The target is a lactamase from the Patescibacteria group: MVITYAGGYCFKVSSGDTMLAINPPSQTSEMKVSKFGADVVFISANHKDWDGEETASHGGKEPFVLRGPGAYEIGDVAVEGYPTEGAVGGEIENFKNTIYSVQFDGMHIVLLGALSNAKLPQSARANLDDVDIIFVPIGADTLDAKGSHDLVTTLEPRLVIPYQVGKGDDIKEFLKTAGSTAVKPVEKLTLRAKDLQGNEGEIALLK

The starting binder is a nanobody, numbered sequentially along its chain: QVQLQESGGGLVQAGGSLRLSCAASGNIDEHGYMGWYRQAPGKEREFVAAITRNDLKAYADSVKGRFTISRDNAKNTVYLQMNSLKPEDTAVYYCASNSEKYWGQGTQVTVSS

Structure prediction before any mutation:
């Protein structure tokens, strides 16, 4: 599995011939992400900064696009999406953010989108055990450093990938709260499921 | 314009099989997205299956292992093979194309117990 940061709130996750795109911005967003081809696109919120599947449709690719809650199997990818409270477009609204539980490349990946409340619905929590990798929003009206740390402590993921929402340096405070101030950003992560065995809340920063 | 015509619906007993067809005509992208949705009475329309331009196949969990989507590009036709049918599969099945921009009129599938 290879994980890269593409800009905005967008991440690329690939294994073999399968490319996943997480929250690419639309062409109308001020966030600029170079176009790329993906097979599956995850959209957590209906907002120009989060919902630009066209950014991931480059090179003749026509991805399968997940736009909200539901249960799906797409090739070798299994997904369940749950509605949550989210901070979208500068407002906190119930049921306007989708978190995704993803089984891909033998790993359990959790995508939190624009989550604004560390207390998850019970239906989502029932399917969020044994988490390998979690992508966590930090900043603005999403989670703060304390709320994100509390959520990570509850879910016990092996690897945590925080991303900054809005302007500021909220990731720095998150690293201090986690006691992980020496973490250096990397351009990509290359991992296998066995590389995460025995890990508890390890933090990776992508640039 | 794209026109979509569904066929192959009908009445079948539980445990039985049906094969739905969706023929596309007009200004189609020969290898574009095509998918199946269904709507039961009193329920919202739900995703069933799709096939992308690159032959990536997607299924709702409720039909995985029972339904198979396939394509015949020479005929511009997409098929939904429905096996092990259950009464809860009773719905109007709709074909959709081009990121759900174009829809067929639907075909009724009724599964009796």
């Amino acid at each position: 599995m290879v994980i890269t940061y593409a800009g905005g709130y967008c991440f690329k996750v690939s294994s073999g011939d399968t490319m996943l795109a997480i929250n690419p911005p639309s062409q109308t967003s001020e966030m600029k992400v170079s176009k790329f081809g993906a097979d599956v696109v995850f959209i957590s919120a209906n907002h120009k900064d989060w919902d630009g599947e066209e950014t991931a449709s480059h090179g003749g690719k026509e991805p399968f696009v997940l736009r909200g809650p539901g249960a799906y199997e797409i090739g070798d990818v299994a997904v369940e999406g749950y509605p949550t409270e989210g901070a979208v477009g500068g407002e906190i609204e119930n049921f306007k953010n989708t978190i995704y539980s993803v089984q891909f490349d033998g790993m359990h990946i959790v995508l939190l989108g624009a989550l604004s409340n560390a207390k998850l619905p019970q239906s989502a929590r029932a399917n969020l055990d044994d988490v390998d990798i979690i992508f966590v929003p930090i900043g603005a009206d999403t989670l703060d450093a304390k709320g994100s740390h509390d959520l990570v402590t509850t879910l016990e993921p092996r690897l945590v990938i925080p991303y900054q929402v809005g302007k500021g340096d909220d990731i720095k405070e998150f690293l201090k709260t986690a006691g992980s101030t020496a973490v250096k950003p990397v351009e990509k992560l290359t991992l296998r499921a066995k590389d995460l065995q025995g890990n508890e809340g390890e933090i990776a920063l992508l640039k | 314009q794209v026109q979509l015509q569904e066929s192959g619906g009908g009445l079948v007993q539980a445990g039985g099989s049906l094969r739905l067809s969706c023929a596309a005509s007009g200004n189609i992208d020969e290898h574009g997205y095509m998918g199946w949705y269904r709507q039961a009475p009193g329920k919202e329309r739900e995703f069933v299956a799709a096939i992308t331009r690159n032959d990536l196949k997607a299924y709702a969990d409720s039909v995985k292992g029972r339904f198979t989507i396939s394509r015949d590009n020479a005929k511009n036709t997409v098929y939904l093979q429905m096996n092990s049918l259950k009464p809860e599969d009773t719905a109007v099945y709709y074909c959709a194309s081009n990121s759900e921009k174009y829809w067929g009129q639907g075909t009724q599938v009724t599964v009796s117990s």

All structures and all gains or losses in binding are computed predictions, and none has been checked by measurement.

## Candidate 1: T52H/N54E

In the binder's CDR2, T52 grazes target E62 and F64, while N54 brushes target G60, K61 and E62. With T52H/N54E, predicted binding is reduced. No reliable pose emerges, so contacts cannot explain the loss. The starting design remains the parent sequence, the best so far and the basis for the next candidate.

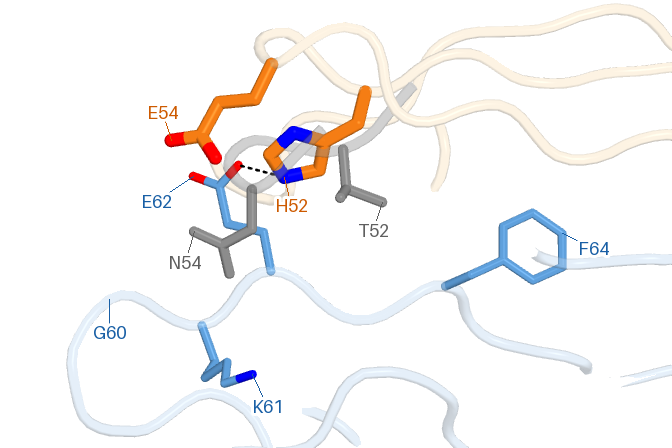
T52H/N54E near target G60, K61, E62 and F64, with old side chains gray, new ones orange and target residues blue. Dashes in these pictures mark polar contacts in a single prediction; the text follows the consensus of the predictions, so the two can differ.

## Candidate 2: L56M

Binder L56, also in CDR2, rests against target D39 and I74. L56M is much less likely to bind, by the model, and its placement becomes uncertain. Methionine is hydrophobic too, which suggests that leucine's branched shape matters here.

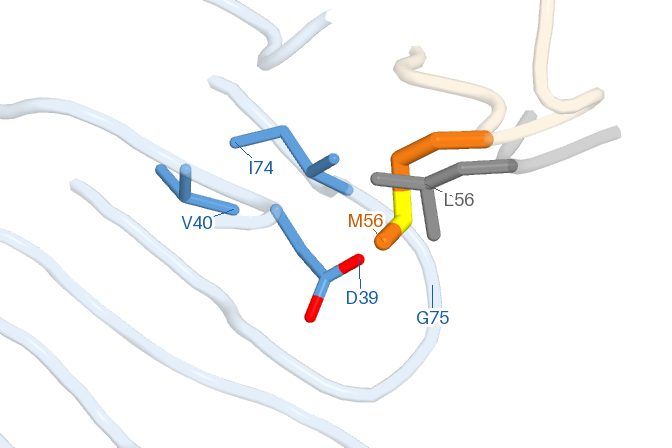
L56M beside target D39, V40, I74 and G75.

## Candidate 3: G32K/L56F/K57V/A58V

Binder G32, in CDR1, grazes target E62. In CDR2, L56 meets target D39 and I74, K57 pairs its backbone with target G75, and A58 lies against target F64 and I74. The four substitutions are predicted to destabilize the complex severely, leaving no dependable pose. Crowding at positions 56 and 58 is plausible, though no substitution can be singled out.

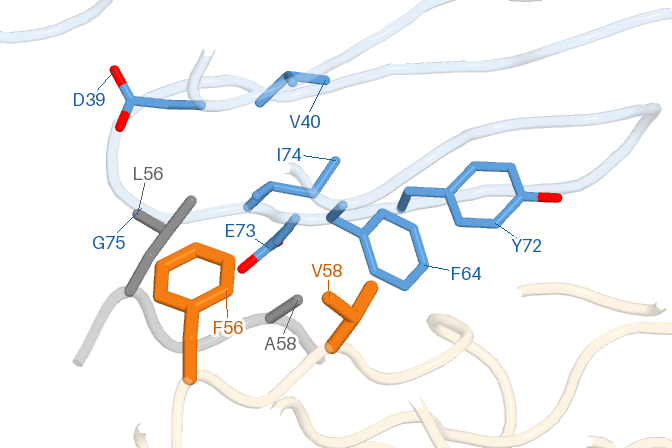
A58V and L56F among target D39, F64, Y72 and I74.

## Candidate 4: Y33I

Binder Y33, in CDR1, leans on target E62 and hydrogen-bonds to it through its own backbone. Y33I improves predicted binding and enters the parent sequence. I33 keeps the packing but not the hydrogen bond, and binder R53 gains a salt bridge to target E62. The smaller side chain may let the neighboring loops settle better around this glutamate.

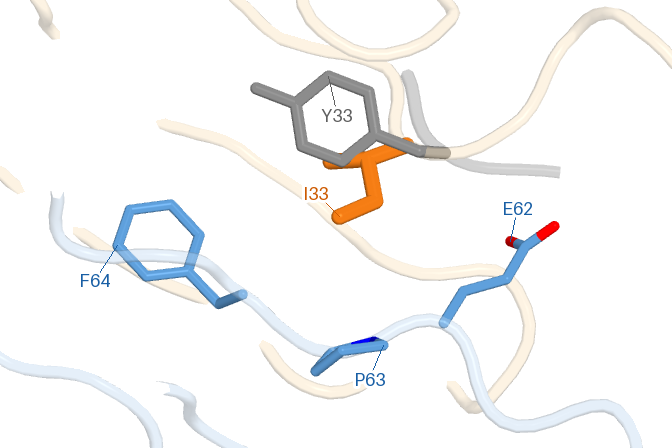
Y33I next to target E62, P63 and F64.

## Candidate 5: R53N/L56H/A58V/Y59R

Binder R53 holds that salt bridge, L56 and A58 flank target I74, and Y59 pairs its backbone with target E73. Predicted binding is greatly reduced when all four change. The model cannot place this binder reliably; removing a charge pair while disturbing hydrophobic packing may be responsible.

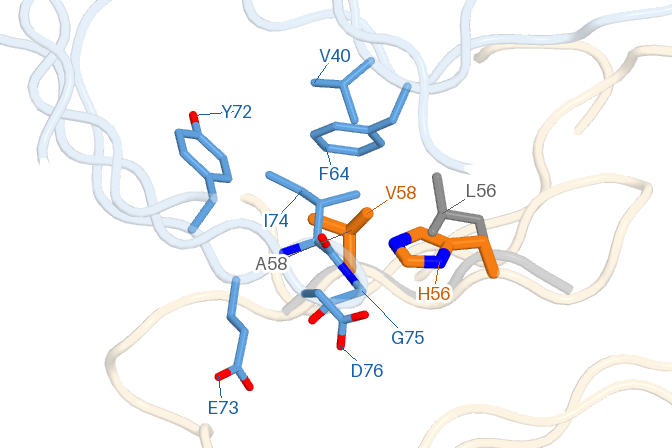
A58V and L56H, laid onto the earlier design's pose, near target F64, I74 and G75.

## Candidate 6: G32K/R53S/L56F/A58L

Binder G32 and R53 face target E62, while L56 and A58 together cover target D39, F64 and I74. By the model, this candidate is far less likely to bind, and no convincing pose is found. Phenylalanine and leucine may be too bulky here, and serine cannot replace arginine's charge.

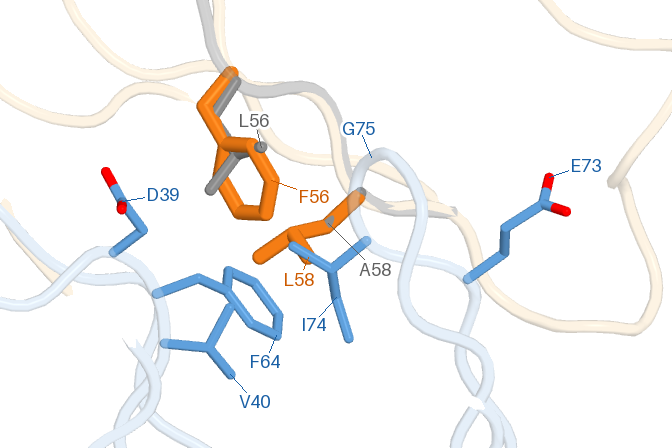
L56F and A58L, overlaid on the earlier pose, with target D39, F64 and I74.

## Candidate 7: T52R/K57A

Binder T52 makes only faint contact with target E62, and K57 shares a backbone hydrogen bond with target G75. T52R/K57A is predicted to destabilize the complex strongly. Without a trustworthy pose, the cause remains unclear.

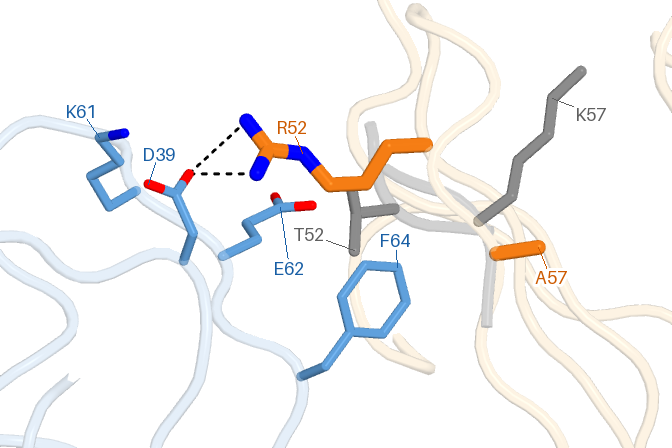
T52R/K57A with target D39, K61, E62 and F64.

## Candidate 8: T52R/N54D

Binder T52 again starts from its light touch on target E62, while N54 has no lasting contact. Predicted binding is greatly improved, and both substitutions join the parent sequence.

Binder R52 forms a salt bridge with target D39, hydrogen-bonds to the backbone of target E62, and lies against target F64 and K61, despite the lysine's like charge. Binder I33 and L56 now reach target F64, and I33 gains a backbone hydrogen bond to target E62. In exchange, binder F47 leaves target F64 and binder R53 loses its salt bridge. Arginine's reach probably helps, but it fared badly alongside K57A. D54, though it has no steady contact, may therefore contribute by offsetting the local positive charge.

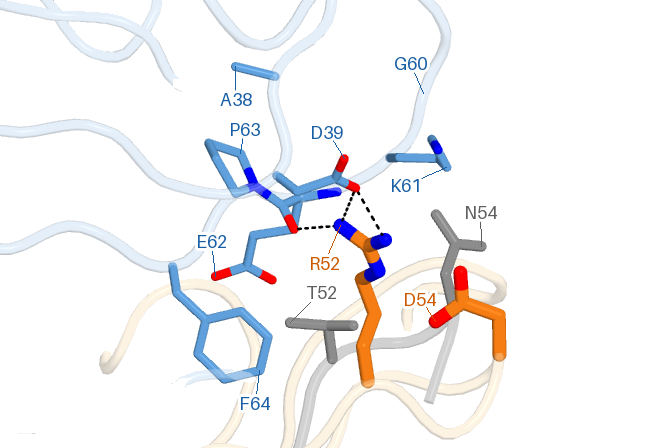
T52R/N54D facing target D39, K61, E62 and F64.

## Candidate 9: K57A/S99K

Binder K57 bonds to target G75 through its backbone, and S99, in CDR3, hydrogen-bonds to target E62. With K57A/S99K, predicted binding is essentially unchanged, so the parent sequence stays. A57 preserves the backbone bond, which needs no particular side chain. K99 trades a hydrogen bond for packing against target E62, perhaps an even exchange.

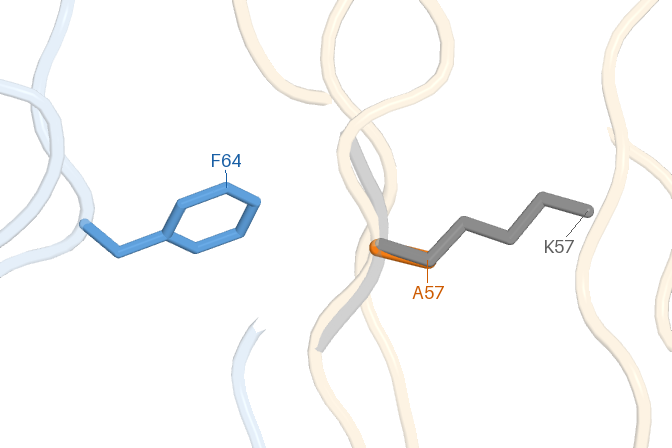
K57A with target F64.

## Candidate 10: I33V

Binder I33 sits against target E62 and F64 and makes a backbone hydrogen bond to the glutamate. I33V, one carbon shorter, is much less likely to bind according to the model. V33 retains all these contacts, but binder R52 no longer rests on target K61. Isoleucine may help position its neighbors, although the contacts hardly explain so large a loss.

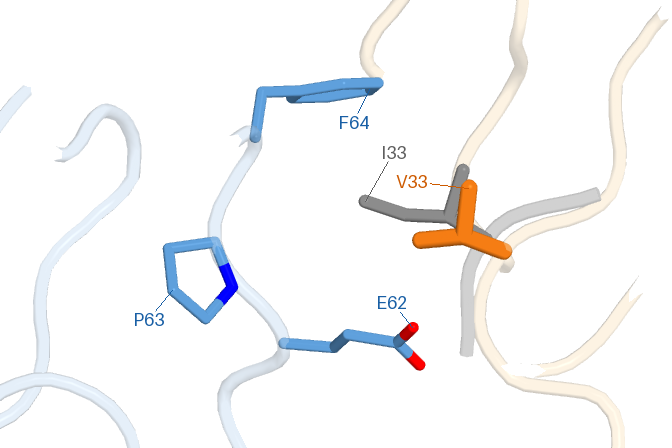
I33V beside target E62, P63 and F64.

## Candidate 11: H31I/G32D/R52L/S99K

Binder H31, in CDR1, touches target G60 and pairs its backbone with target E62. Binder G32 grazes that glutamate, S99 hydrogen-bonds to it, and R52 bridges to target D39. These substitutions are predicted to destabilize the complex greatly.

I31 loses steady contact, and D32 brings a negative charge close to target E62. L52 rests on target P63 and F64 but cannot make arginine's polar bonds, while binder I33 and L56 let go of target F64. New salt bridges, from binder K99 to target E53 and E62 and from binder R53 to target D39, apparently cannot compensate.

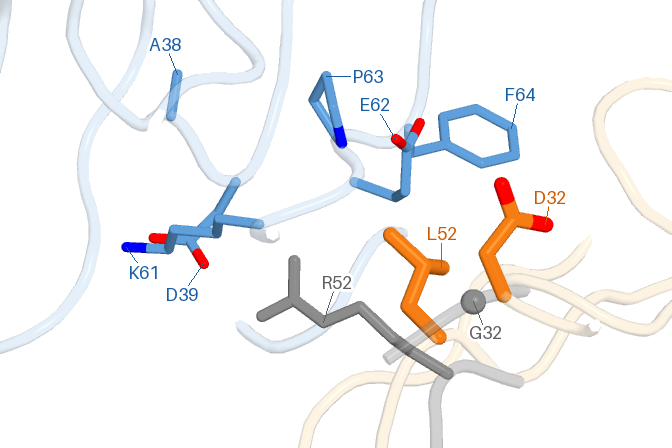
R52L and G32D near target D39, E62, P63 and F64.

## Candidate 12: H31Q/I33N/K57F/Y59R

Binder H31 and I33 hold target E62, while K57 and Y59 pair their backbones with target G75 and E73, respectively. Predicted binding is reduced. Q31 loses steady contact, and binder R52 releases target K61 and the backbone of target E62, where N33 adds a hydrogen bond. F57 and R59 keep the backbone pairing. R59 gains a salt bridge to target E73 as binder K64 loses one, so the new bonds may merely replace old ones while the grip on the target loop loosens.

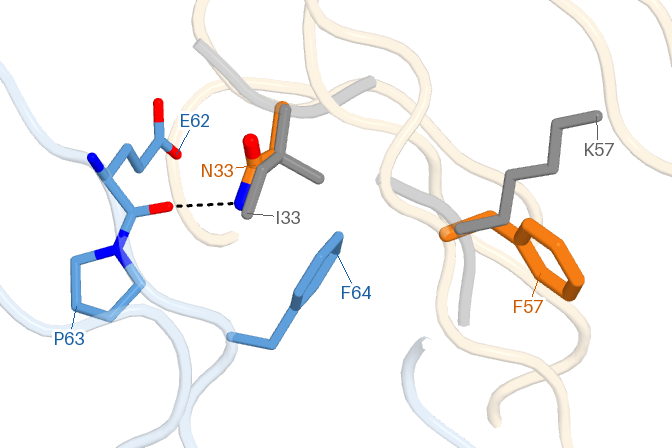
I33N and K57F with target E62, P63 and F64.

## Candidate 13: A58Q/S99G

Binder A58 tucks against target F64 and I74, and S99 hydrogen-bonds to target E62. The model finds A58Q/S99G far less likely to bind and gives no reliable pose. Glutamine may be too large and polar for the hydrophobic patch, while glycine removes a hydroxyl group; either could contribute.

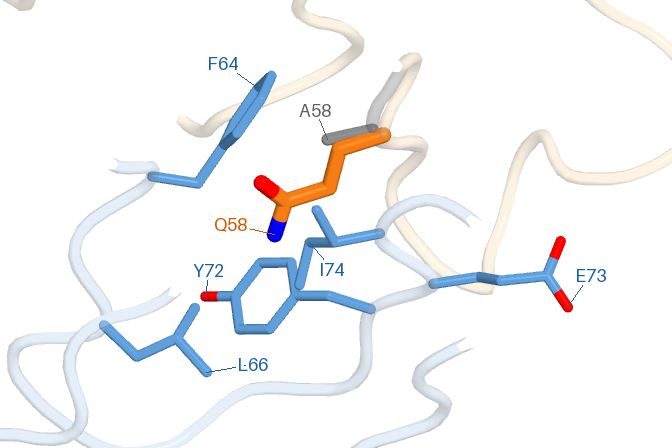
A58Q, laid onto the earlier pose, among target F64, L66, Y72 and I74.

## Candidate 14: G32D/K57A/N98S/S99K

Binder G32 and N98 only brush target E62, S99 hydrogen-bonds to it, and K57 pairs with the backbone of target G75. This set is predicted to stabilize the complex, and all four substitutions pass into the parent sequence.

D32 lies against target E62 and hydrogen-bonds to its backbone, S98 also bonds to this glutamate, and K99 just grazes it. A57 keeps its pairing. Binder D54 gains a salt bridge to target K61, while binder I33 loses its backbone hydrogen bond. Since K57A/S99K was about neutral, the benefit probably involves G32D, N98S or both.

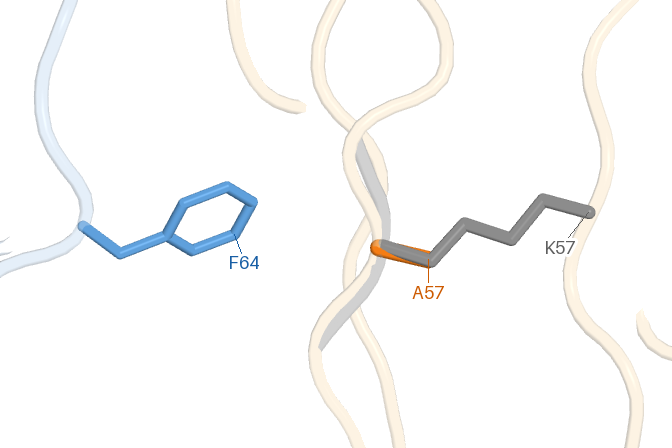
K57A shown with target F64.

## Candidate 15: D54G

Binder D54 now pairs its charge with target K61. D54G sharply reduces predicted binding. G54 makes no lasting contact, and binder L56 loses target D39, although binder K99 settles against target E62. The missing negative charge is a likely cause, and glycine's flexibility may also loosen CDR2.

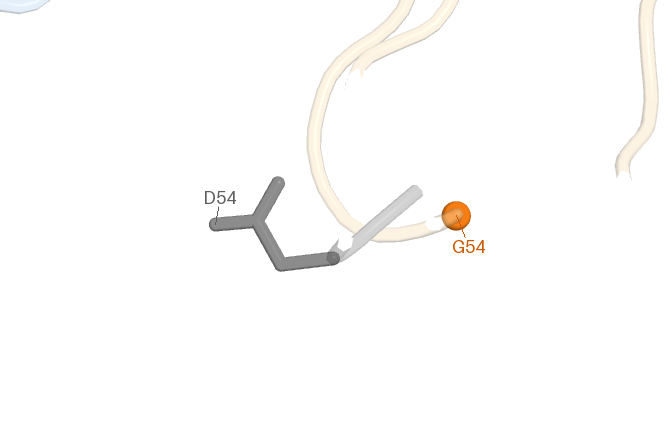
D54G, with the old binder laid onto the new pose and no target residue close enough to draw.

## Candidate 16: R52S/A58L

Binder R52 engages target D39, K61, E62 and F64, and A58 fits against target F64 and I74. R52S/A58L is predicted to destabilize the complex severely, and the binder cannot be placed with confidence. Serine probably falls short of arginine's partners, while leucine may overfill alanine's space.

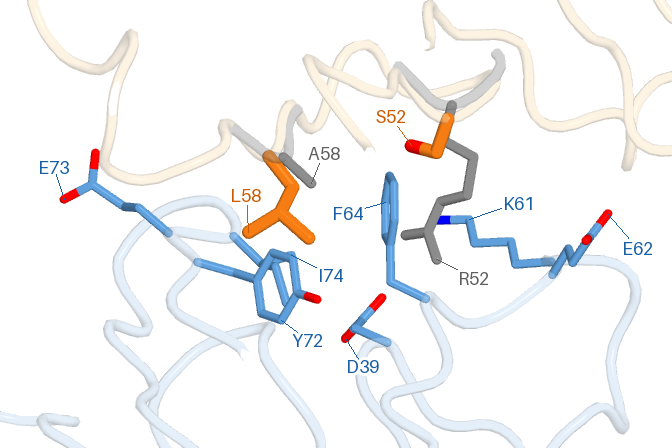
R52S/A58L, overlaid on the earlier pose, with target D39, K61, E62, F64 and I74.

## The final design and what the target wants

Candidate 14 is the best overall. It carries G32D/Y33I/T52R/N54D/K57A/N98S/S99K, its interface is modelled with confidence, and its predicted binding is greatly improved over the start.

Final sequence: QVQLQESGGGLVQAGGSLRLSCAASGNIDEHDIMGWYRQAPGKEREFVAAIRRDDLAAYADSVKGRFTISRDNAKNTVYLQMNSLKPEDTAVYYCASSKEKYWGQGTQVTVSS

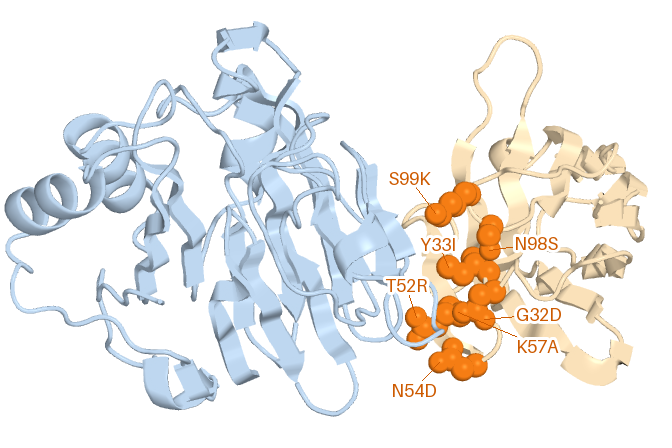
The final complex, with the target pale blue, the binder pale orange and side chains that differ from the start as orange spheres.

The predictions favor a binder that pairs its backbone at positions 57, 59 and 61 with target G75, E73 and A71. Framework residues support this pairing, with binder F47 against target Y72 and binder K64 bridging to target E73.

Around target F64 and I74, they favor closely fitted hydrophobic side chains: isoleucine at binder position 33, leucine at 56 and alanine at 58. Even the conservative I33V and L56M carry large predicted costs. Every candidate with a larger residue at 58 also fares badly, though always in company with other substitutions.

For target D39, K61 and E62, the predictions favor a polar network, with arginine at binder position 52 accompanied by aspartate at 54. Aspartate at 32 and serine at 98 add hydrogen bonds, but their separate contributions are unknown. By the model, the changes to avoid are added bulk at 56 and 58, loss of the charges at 52 and 54, and new salt bridges gained at the expense of existing packing and backbone bonds.